Scientist: This site on a DUF5133 domain-containing protein from Streptomycetaceae mixes small hydrophobic side chains with charged ones, across helices and an N-terminal loop. How does an antibody cover the greasy parts while satisfying the polar ones?

The target is: MLMAHPAVLKDLVEQYEALRSVHAEASTPEARRRMDDIASTLCVTTGTRDIEAALAAARSRVVEARPAPLLPS

The starting Fv is: VH: EVQLVESGGGLVQPGGSLRLSCAASGFTFSDYWMTWVRQAPGKGLEWIGYIQARVGLIYYASWAKSRSTISRDTSKNTVYLQMGSLRAEDMAVYYCARASEKYGFAMDAWGQGTTVTVSS VL: AIRMTQSPSSFSASTGDRVTITCQASESSSDELSWYQQKPGKAPKLLIYYVSNLESGVPSRFSGSGSGTDFTLTISSLQPEDFATYYCAQLGSDDTVELVFGGGTKVEIK

Modelled complex:
């Protein structure tokens, strides 16, 4: 499978989650359309069929790519 | 046939601004990243930024962030570059290109470029 | 940011020669390294993506190799249409998306 870039996945997940919070409080056609666009993009880039699977795959990929924390010396 | 056609080049004055367009055809625009790359006369290629056509997520070169805006209009399959505070070093051919994460953001289709001349 | 050092900056060669062009990254990054050919007055053309994958329609005399910081484009038997300028491009940074081109290599006819 093609590997999606971790920075892109992180940014898409953050945008999706921010919109999901707004959508839950005040549903607007613009927010719904934006969420659908991000969900479609996440599904394509993670090779999944639904947004929940896409979010899980994206979060897992971002965690795997993150380097170990650096300790100050 | 994949085609990218840049427009909006021409003569501008120092301190002025440019607004370039790139009309795309022959592929599903929303599935791709679009990019701007420039080339000063006799110089190498310089990347400006990427935009994902569906969601509008943008990444800029660090030198370009403060002066540049990349945008798109999905209804017109068009990507734009706006850049202000122009200087002599901004004189270049500006290319539009298509990229995808599938190919590691490699640019597999390019326009023929539009020339921006900054007057002295 | 990653700096790409491409060498040589230019050289002269004859049809039939084996040509090797190198790009060296200032630090190790990813395998998202691509190669482009540009002829005078024309837009660049993609040759190689992901270090070694040949783009569709590109002749098999072109090949790419390398890892870490050192990457190579090879033309096994130079043809008249291969006199051009070649660029590598490295996608860097795991925190963002940033592309950096090498300075270019002009291949001239001897």
């Amino acid at each position: 499978m093609l590997m999606a870039h971790p920075a892109v996945l992180k940014d898409l997940v953050e945008q999706y989650e921010a919109l999901r919070s707004v959508h839950a409080e005040a549903s607007t056609p613009e927010a719904r359309r934006r969420m659908d666009d991000i969900a479609s993009t996440l599904c394509v880039t993670t090779g999944t069929r639904d947004i929940e699977a896409a979010l899980a795959a994206a979060r897992s990929r971002v965690v795997e790519a993150r380097p170990a924390p650096l300790l100050p010396s | 046939e994949v085609q990218l056609v840049e427009s909006g080049g021409g003569l501008v004055q120092p301190g002025g601004s440019l607004r370039l367009s790139c009309a795309a055809s022959g592929f599903t625009f929303s599935d791709y990243w679009m990019t701007w790359v420039r080339q000063a006369p006799g110089k190498g290629l310089e990347w400006i930024g990427y935009i994902q056509a569906r969601v509008g997520l943008i990444y800029y070169a660090s030198w370009a962030k403060s002066r540049s805006t990349i945008s798109r209009d999905t209804s017109k399959n068009t990507v734009y570059l706006q850049m202000g505070s122009l200087r002599a070093e901004d004189m270049a051919v500006y290319y539009c290109a298509r990229a995808s994460e599938k190919y590691g953001f490699a640019m597999d289709a390019w326009g023929q470029g539009t020339t921006v001349t900054v007057s002295s | 940011a990653i700096r790409m050092t491409q060498s040589p900056s230019s050289f002269s060669a004859s049809t039939g020669d084996r040509v090797t062009i190198t790009c060296q990254a200032s630090e190790s990054s990813s395998d998202e390294l691509s190669w482009y050919q540009q002829k005078p007055g024309k837009a660049p053309k993609l040759l190689i993506y992901y270090v070694s994958n040949l783009e569709s329609g590109v002749p098999s005399r072109f090949s790419g190799s390398g890892s870490g910081t050192d990457f190579t484009l090879t033309i096994s038997s130079l043809q008249p249409e291969d006199f051009a300028t070649y660029y590598c491009a490295q996608l860097g940074s795991d925190d963002t998306v940033e592309l950096v081109f090498g300075g270019g290599t002009k291949v001239e006819i001897k």

Colleague: We can only go by prediction, since these structures and binding effects come from computation rather than experiment. Numbering is sequential along each chain. Antibody residues carry VH or VL, and all others are the target's.

Scientist: Take VH Trp33Asp, VH Phe105Leu and VL Leu91Asp. The tryptophan packs on Val8, while the other two only graze the site.

Colleague: Predicted affinity falls sharply. VL Asp91 hydrogen-bonds to His5, but VH Asp33 has no steady contact, and VH Arg54 loses Asp37 and Thr41. Uncovering hydrophobic Val8 may contribute.

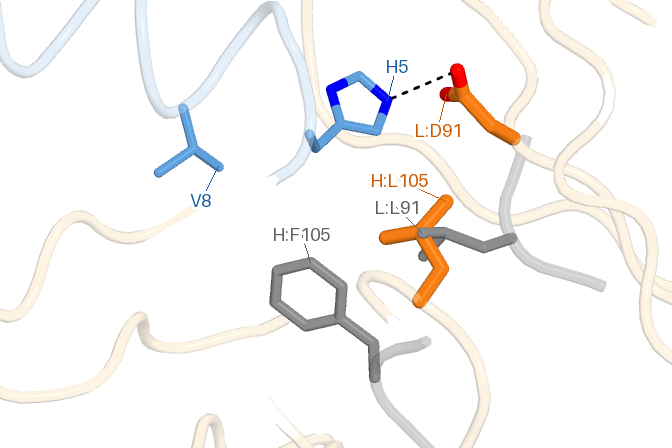
VL Leu91Asp and VH Phe105Leu near His5 and Val8, with old side chains gray, new ones orange and target residues blue. Each close-up shows one of several predicted models, with close polar atoms joined by dashes; some don't hold up in repeat predictions, and the text doesn't count them.

Scientist: What about VH Arg54Lys and Leu57Gly with VL Thr96Ile and Val97Ile? The arginine holds Asp37 and Thr41, the leucine Asp11 and Leu12. The threonine skims His5, and the valine rests on it.

Colleague: This mutant is much less likely to bind, by the model. VL Ile97 adds Val8, but VH Lys54 bonds to Ser40 instead of Thr41, and VH Gly57 hardly reaches the target. The hold on these helices probably loosens.

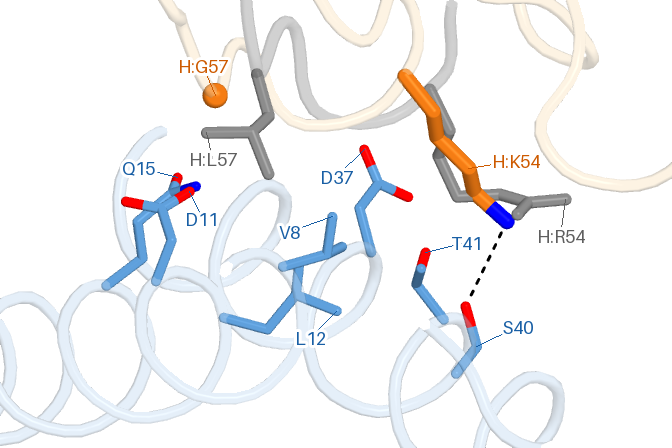
VH Arg54Lys and Leu57Gly with Asp11, Leu12, Asp37, Ser40 and Thr41.

Scientist: And VH Gly56Arg and Tyr59Ala with VL Ser93Thr and Asp95Tyr? The tyrosine covers Val8 and bonds to Asp11, the serine makes a backbone hydrogen bond with His5, and the others are marginal.

Colleague: It is expected to be a far weaker binder, with no reliable pose. Alanine can do neither of the tyrosine's jobs, which is one possible cause.

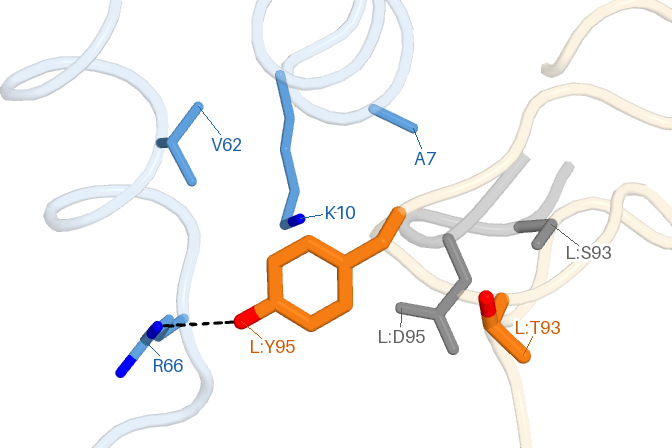
VL Asp95Tyr and Ser93Thr with Ala7, Lys10, Val62 and Arg66.

Scientist: Consider VH Val55Ile, Gly56Ser and Glu101Ile with VL Glu32Tyr. The valine touches Arg34, Asp37 and Ile38, and the glycine brushes Arg34. VH Glu101 contacts Val8 and bonds to the His5 backbone, while VL Glu32 grazes His5.

Colleague: Predicted affinity rises, and this becomes the parent. VH Ile55 adds Thr41, VH Ile101 packs on Ala4 and Val8, and VH Ser56 has no steady partner. VL Tyr32 lies against His5 and Pro6 and bonds to Arg61. Replacing two carboxylates with more hydrophobic groups plausibly suits this patch, though the substitutions share the credit.

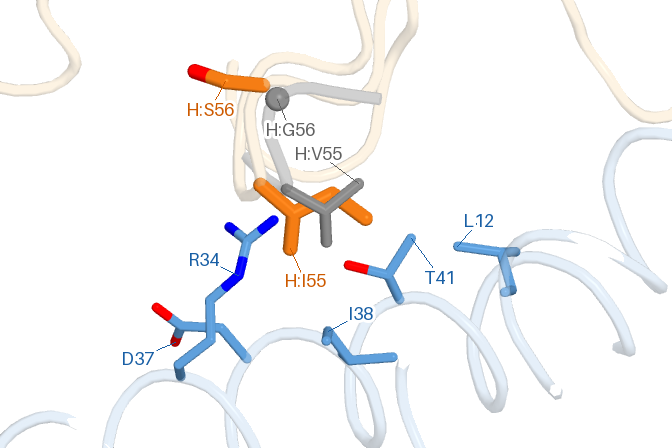
VH Val55Ile and Gly56Ser with Arg34, Asp37, Ile38 and Thr41.

Scientist: From there, VH Lys102Ala and Phe105Tyr with VL Tyr50Ser and Leu91His? The phenylalanine packs on Val8 and the leucine on His5. The other two contribute little contact.

Colleague: By the model, binding becomes much less likely. VH Tyr105 keeps Val8, while VL His91 only brushes His5. Such small contact changes don't explain the size of the drop.

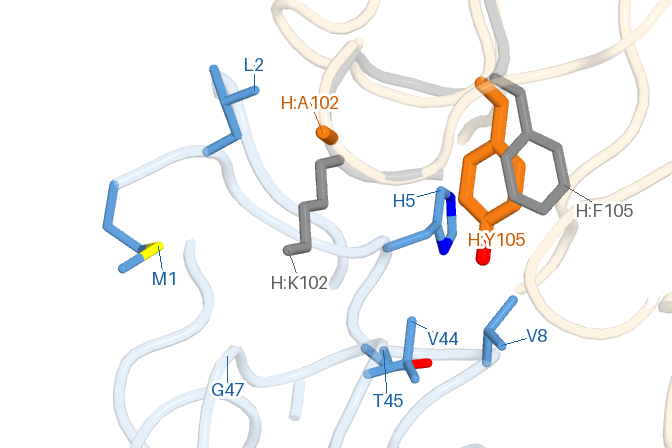
VH Lys102Ala and Phe105Tyr with His5, Val8 and Val44.

Scientist: How about VH Ser56Gln and Lys102Phe with VL Tyr32Gln? The serine is free, the lysine skims Met3 and Val44, and the tyrosine engages His5, Pro6 and Arg61.

Colleague: Predicted affinity falls steeply. VH Phe102 finds Thr45, but VL Gln32 retains just a glancing contact with His5. Glutamine lacks the broad ring that seems to suit this loop.

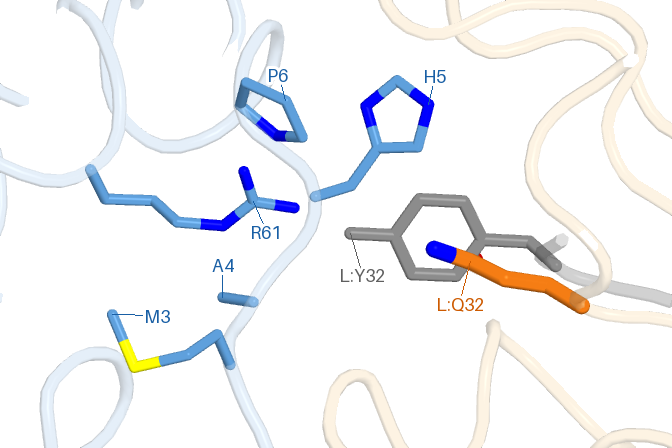
VL Tyr32Gln with His5, Pro6 and Arg61.

Scientist: Suppose we take VH Tyr59Leu and Tyr103Asn with VL Asp94Gly. Only VH Tyr59 has firm contacts, with Val8 and Asp11.

Colleague: Expect a much weaker binder, which the model cannot place confidently. Leucine is hydrophobic but offers Asp11 no hydrogen bond, and that may matter.

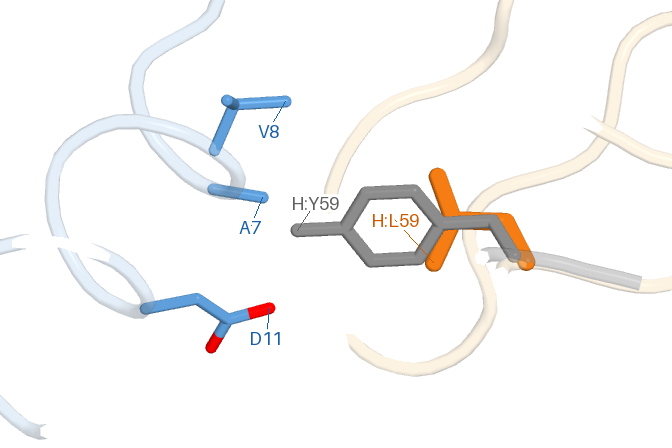
VH Tyr59Leu overlaid on the parent's pose, with Val8 and Asp11.

Scientist: What of VH Trp33Ile, Ile101Ser and Lys102Met with VL Leu91Asn? The tryptophan and isoleucine share Val8, the lysine grazes Val44, and the leucine meets His5.

Colleague: The mutant is far less likely to bind, by the model, and its pose is uncertain. Shrinking two side chains around Val8 could leave it poorly covered.

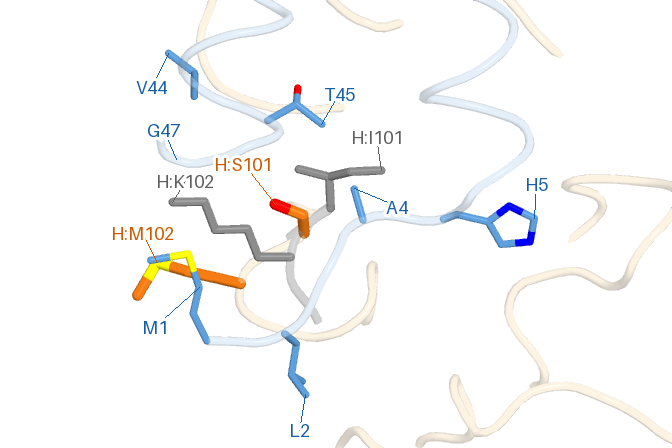
VH Ile101Ser and Lys102Met overlaid on the parent's pose, with Ala4, His5 and Val44.

Scientist: And VH Leu57Ile and Tyr103Ile with VL Gly92Glu? The leucine packs on Leu12, the tyrosine has no steady partner, and the glycine's backbone bonds to His5.

Colleague: This is expected to be a stronger binder, and it takes over as parent. VH Ile57 moves to Gln15, VH Ile103 skims Met3, and VL Glu92 makes no lasting contact. The benefit may be indirect, since VH Lys102 now packs on Val44 and bonds to its backbone, while VH Phe105 gains His5.

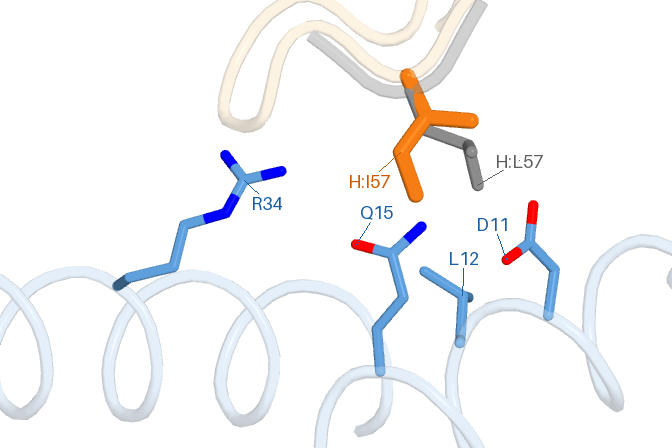
VH Leu57Ile with Leu12 and Gln15.

Scientist: Then VH Trp33Leu and Ile57Thr with VL Tyr32Gln? The first two touch Val8 and Gln15 respectively. The tyrosine now packs on Met3, His5 and Pro6, and bonds to Arg61 and the backbone of Met3 and Ala4.

Colleague: Predicted affinity falls a long way, and no dependable pose emerges. Removing two aromatic rings probably costs much of the packing.

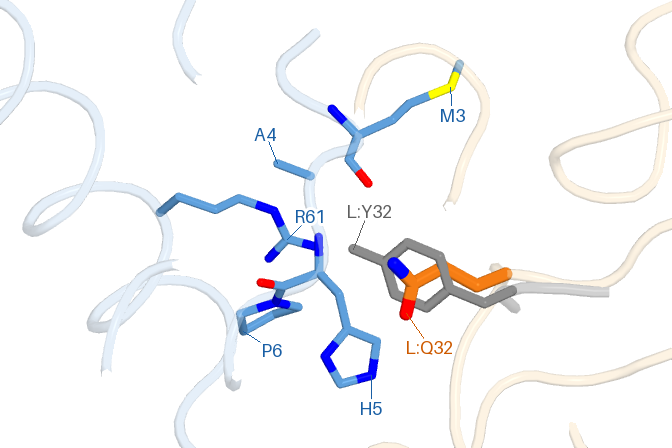
VL Tyr32Gln overlaid on the parent's pose, with Met3, His5, Pro6 and Arg61.

Scientist: Take VH Asp31Trp, Arg54Tyr and Ile55Met. The aspartate touches Val44, the arginine Asp37, Ser40 and Thr41, and the isoleucine Arg34, Asp37, Ile38 and Thr41.

Colleague: Binding is much less likely, by the model. The pose shifts, with VH Tyr54 against Glu30, Arg33 and Arg34. Both it and VH Met55 lose Thr41, and VH Trp31 finds no steady partner. Arginine's positive charge beside Asp37 may help position the antibody.

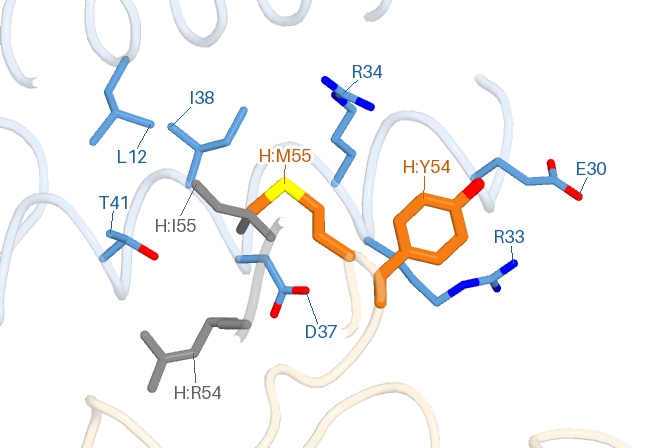
VH Ile55Met and Arg54Tyr with Glu30, Arg33, Arg34, Asp37 and Thr41.

Scientist: What about VH Ile103Ser with VL Tyr32Phe, Leu91Gly and Asp94Phe? The isoleucine grazes Met3, the tyrosine spans the loop and Arg61, and the leucine meets His5. The aspartate touches Pro6 and Ala65 and pairs backbones with Ala7.

Colleague: A far weaker binder is expected, without a trustworthy pose. VL Phe32 lacks the hydrogen-bonding hydroxyl and VL Gly91 has no side chain, so either could be responsible.

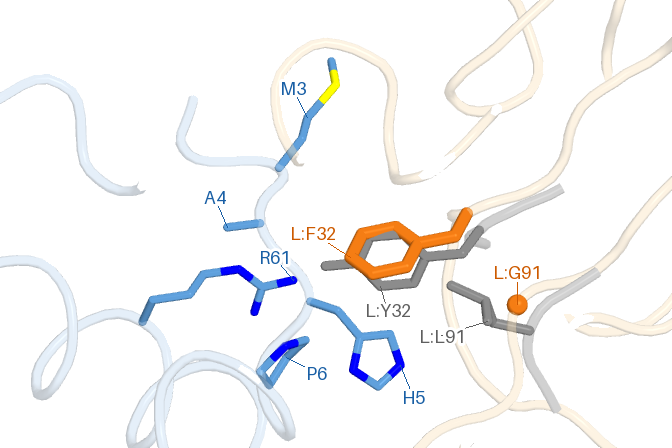
VL Tyr32Phe and Leu91Gly overlaid on the parent's pose, with His5, Pro6 and Arg61.

Scientist: And VH Ile101Thr with VL Tyr32Met and Thr96Ala? The isoleucine covers Ala4, Val8 and Thr45, the tyrosine holds the loop, and the threonine makes a backbone hydrogen bond with His5.

Colleague: Predicted affinity falls heavily, leaving the pose unresolved. Threonine offers less hydrophobic surface than isoleucine, and flexible methionine presumably imitates tyrosine poorly.

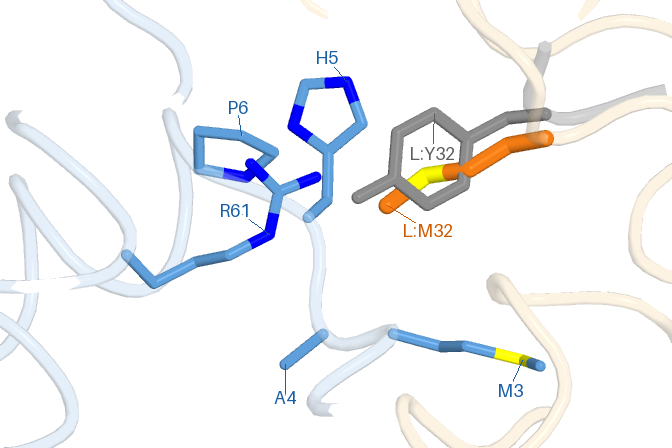
VL Tyr32Met overlaid on the parent's pose, with Met3, His5, Pro6 and Arg61.

Scientist: Consider VH Trp33Ile and Ile55His with VL Asn53Trp. The tryptophan sits on Val8, the isoleucine against Ile38 and its neighbors, and the asparagine brushes Met3.

Colleague: By the model, this is much less likely to bind, and its placement is unclear. Polar histidine may fit badly against Ile38, though the lost tryptophan is equally suspect.

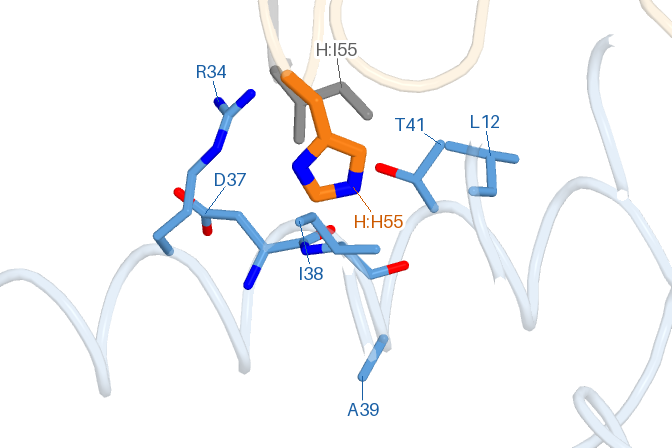
VH Ile55His overlaid on the parent's pose, with Arg34, Asp37, Ile38 and Thr41.

Scientist: How do VH Asp31Glu and Phe105Leu fare with VL Tyr49Arg? The aspartate meets Val44, the phenylalanine His5 and Val8, and the framework tyrosine Met3.

Colleague: The expectation is a much weaker binder, with no convincing pose. Two rings disappear and a charge arrives near hydrophobic Met3, which could undermine the packing.

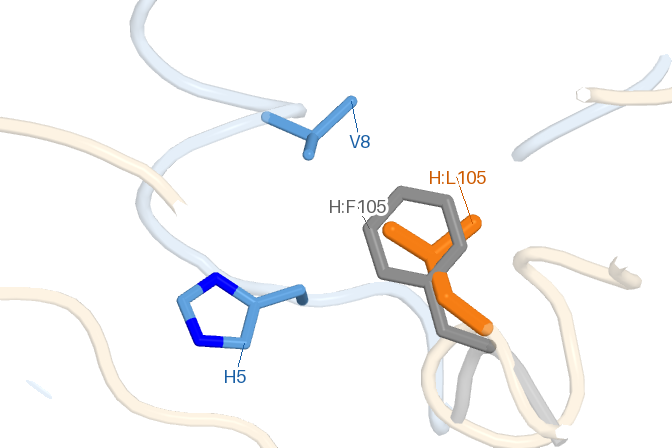
VH Phe105Leu overlaid on the parent's pose, with His5 and Val8.

Scientist: Suppose VH Arg54Gly, Ile57Leu and Ile101Leu come with VL Asp94Leu. In order, the old residues' contacts include Thr41, Gln15, Val8 and Pro6.

Colleague: Predicted affinity falls greatly, and the model settles on no pose. Losing arginine's charge and hydrogen bond is a plausible cause, but the leucines cannot be cleared.

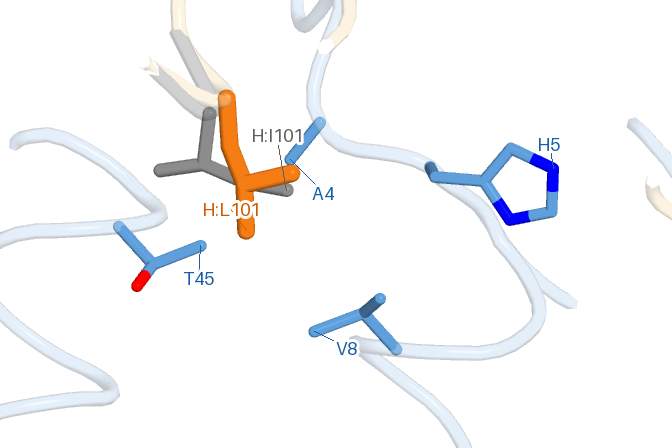
VH Ile101Leu overlaid on the parent's pose, with Ala4, Val8 and Thr45.

Scientist: What of VH Tyr59Ser, Gly104Tyr and Phe105Leu with VL Tyr32Phe? The VH tyrosine and phenylalanine share Val8, the glycine skims Met3, and the VL tyrosine bonds to the loop and Arg61.

Colleague: The model makes binding far less likely and gives no firm pose. Reduced cover for Val8 and the missing VL hydroxyl may both contribute.

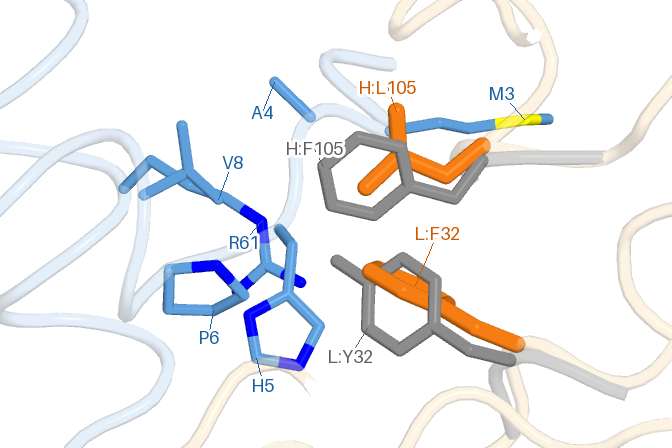
VL Tyr32Phe and VH Phe105Leu overlaid on the parent's pose, with His5, Val8 and Arg61.

Scientist: And VH Tyr59Trp with VL Tyr32Ile and Val97Ile? The VH tyrosine holds Val8 and Asp11, the VL tyrosine holds the loop and Arg61, and the valine grazes His5, Ala7 and Val8.

Colleague: It is expected to be a far weaker binder, with an undetermined pose. Neither tyrosine's replacement has a hydroxyl, so hydrophobic bulk alone may be insufficient.

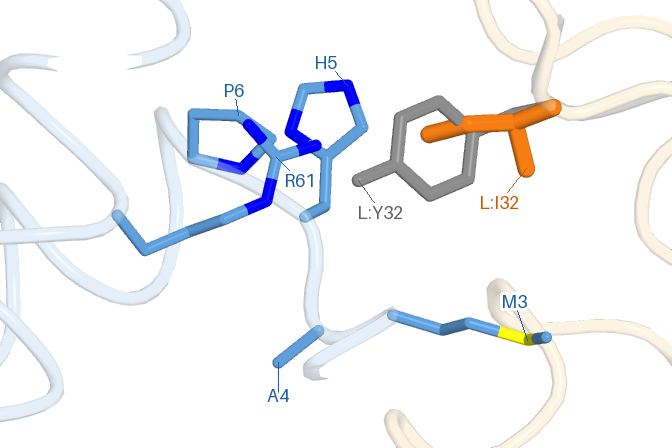
VL Tyr32Ile overlaid on the parent's pose, with Met3, His5, Pro6 and Arg61.

Scientist: Which design comes out best overall?

Colleague: The parent carrying VH Val55Ile, Gly56Ser, Leu57Ile, Glu101Ile and Tyr103Ile with VL Glu32Tyr and Gly92Glu. Its predicted affinity is far above the starting design's, and its modelled interface is confident.

Its sequence is: VH: EVQLVESGGGLVQPGGSLRLSCAASGFTFSDYWMTWVRQAPGKGLEWIGYIQARISIIYYASWAKSRSTISRDTSKNTVYLQMGSLRAEDMAVYYCARASIKIGFAMDAWGQGTTVTVSS VL: AIRMTQSPSSFSASTGDRVTITCQASESSSDYLSWYQQKPGKAPKLLIYYVSNLESGVPSRFSGSGSGTDFTLTISSLQPEDFATYYCAQLESDDTVELVFGGGTKVEIK

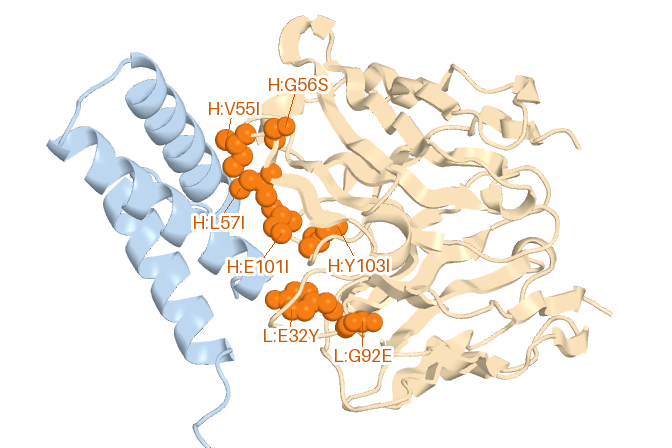
The final complex, with the target pale blue, the antibody pale orange and side chains that differ from the start as orange spheres.

Scientist: So what does this target want from a binder?

Colleague: The predictions favor hydrophobic cover around Val8, from VH Trp33, Tyr59, Ile101 and Phe105, with the VH tyrosine also bonding to Asp11. At the N-terminal loop they favor a ring with a hydroxyl, VL Tyr32, supported by VL Leu91 on His5 and backbone hydrogen bonds from that same VL loop. The helix bearing Asp37 and Thr41 suits positively charged VH Arg54 beside branched, hydrophobic VH Ile55, while VH Lys102 reaches the Val44 backbone.

They argue against shrinking the side chains around Val8, replacing either hydrogen-bonding tyrosine, or giving up the arginine. Because substitutions always come in groups here, each preference remains an inference.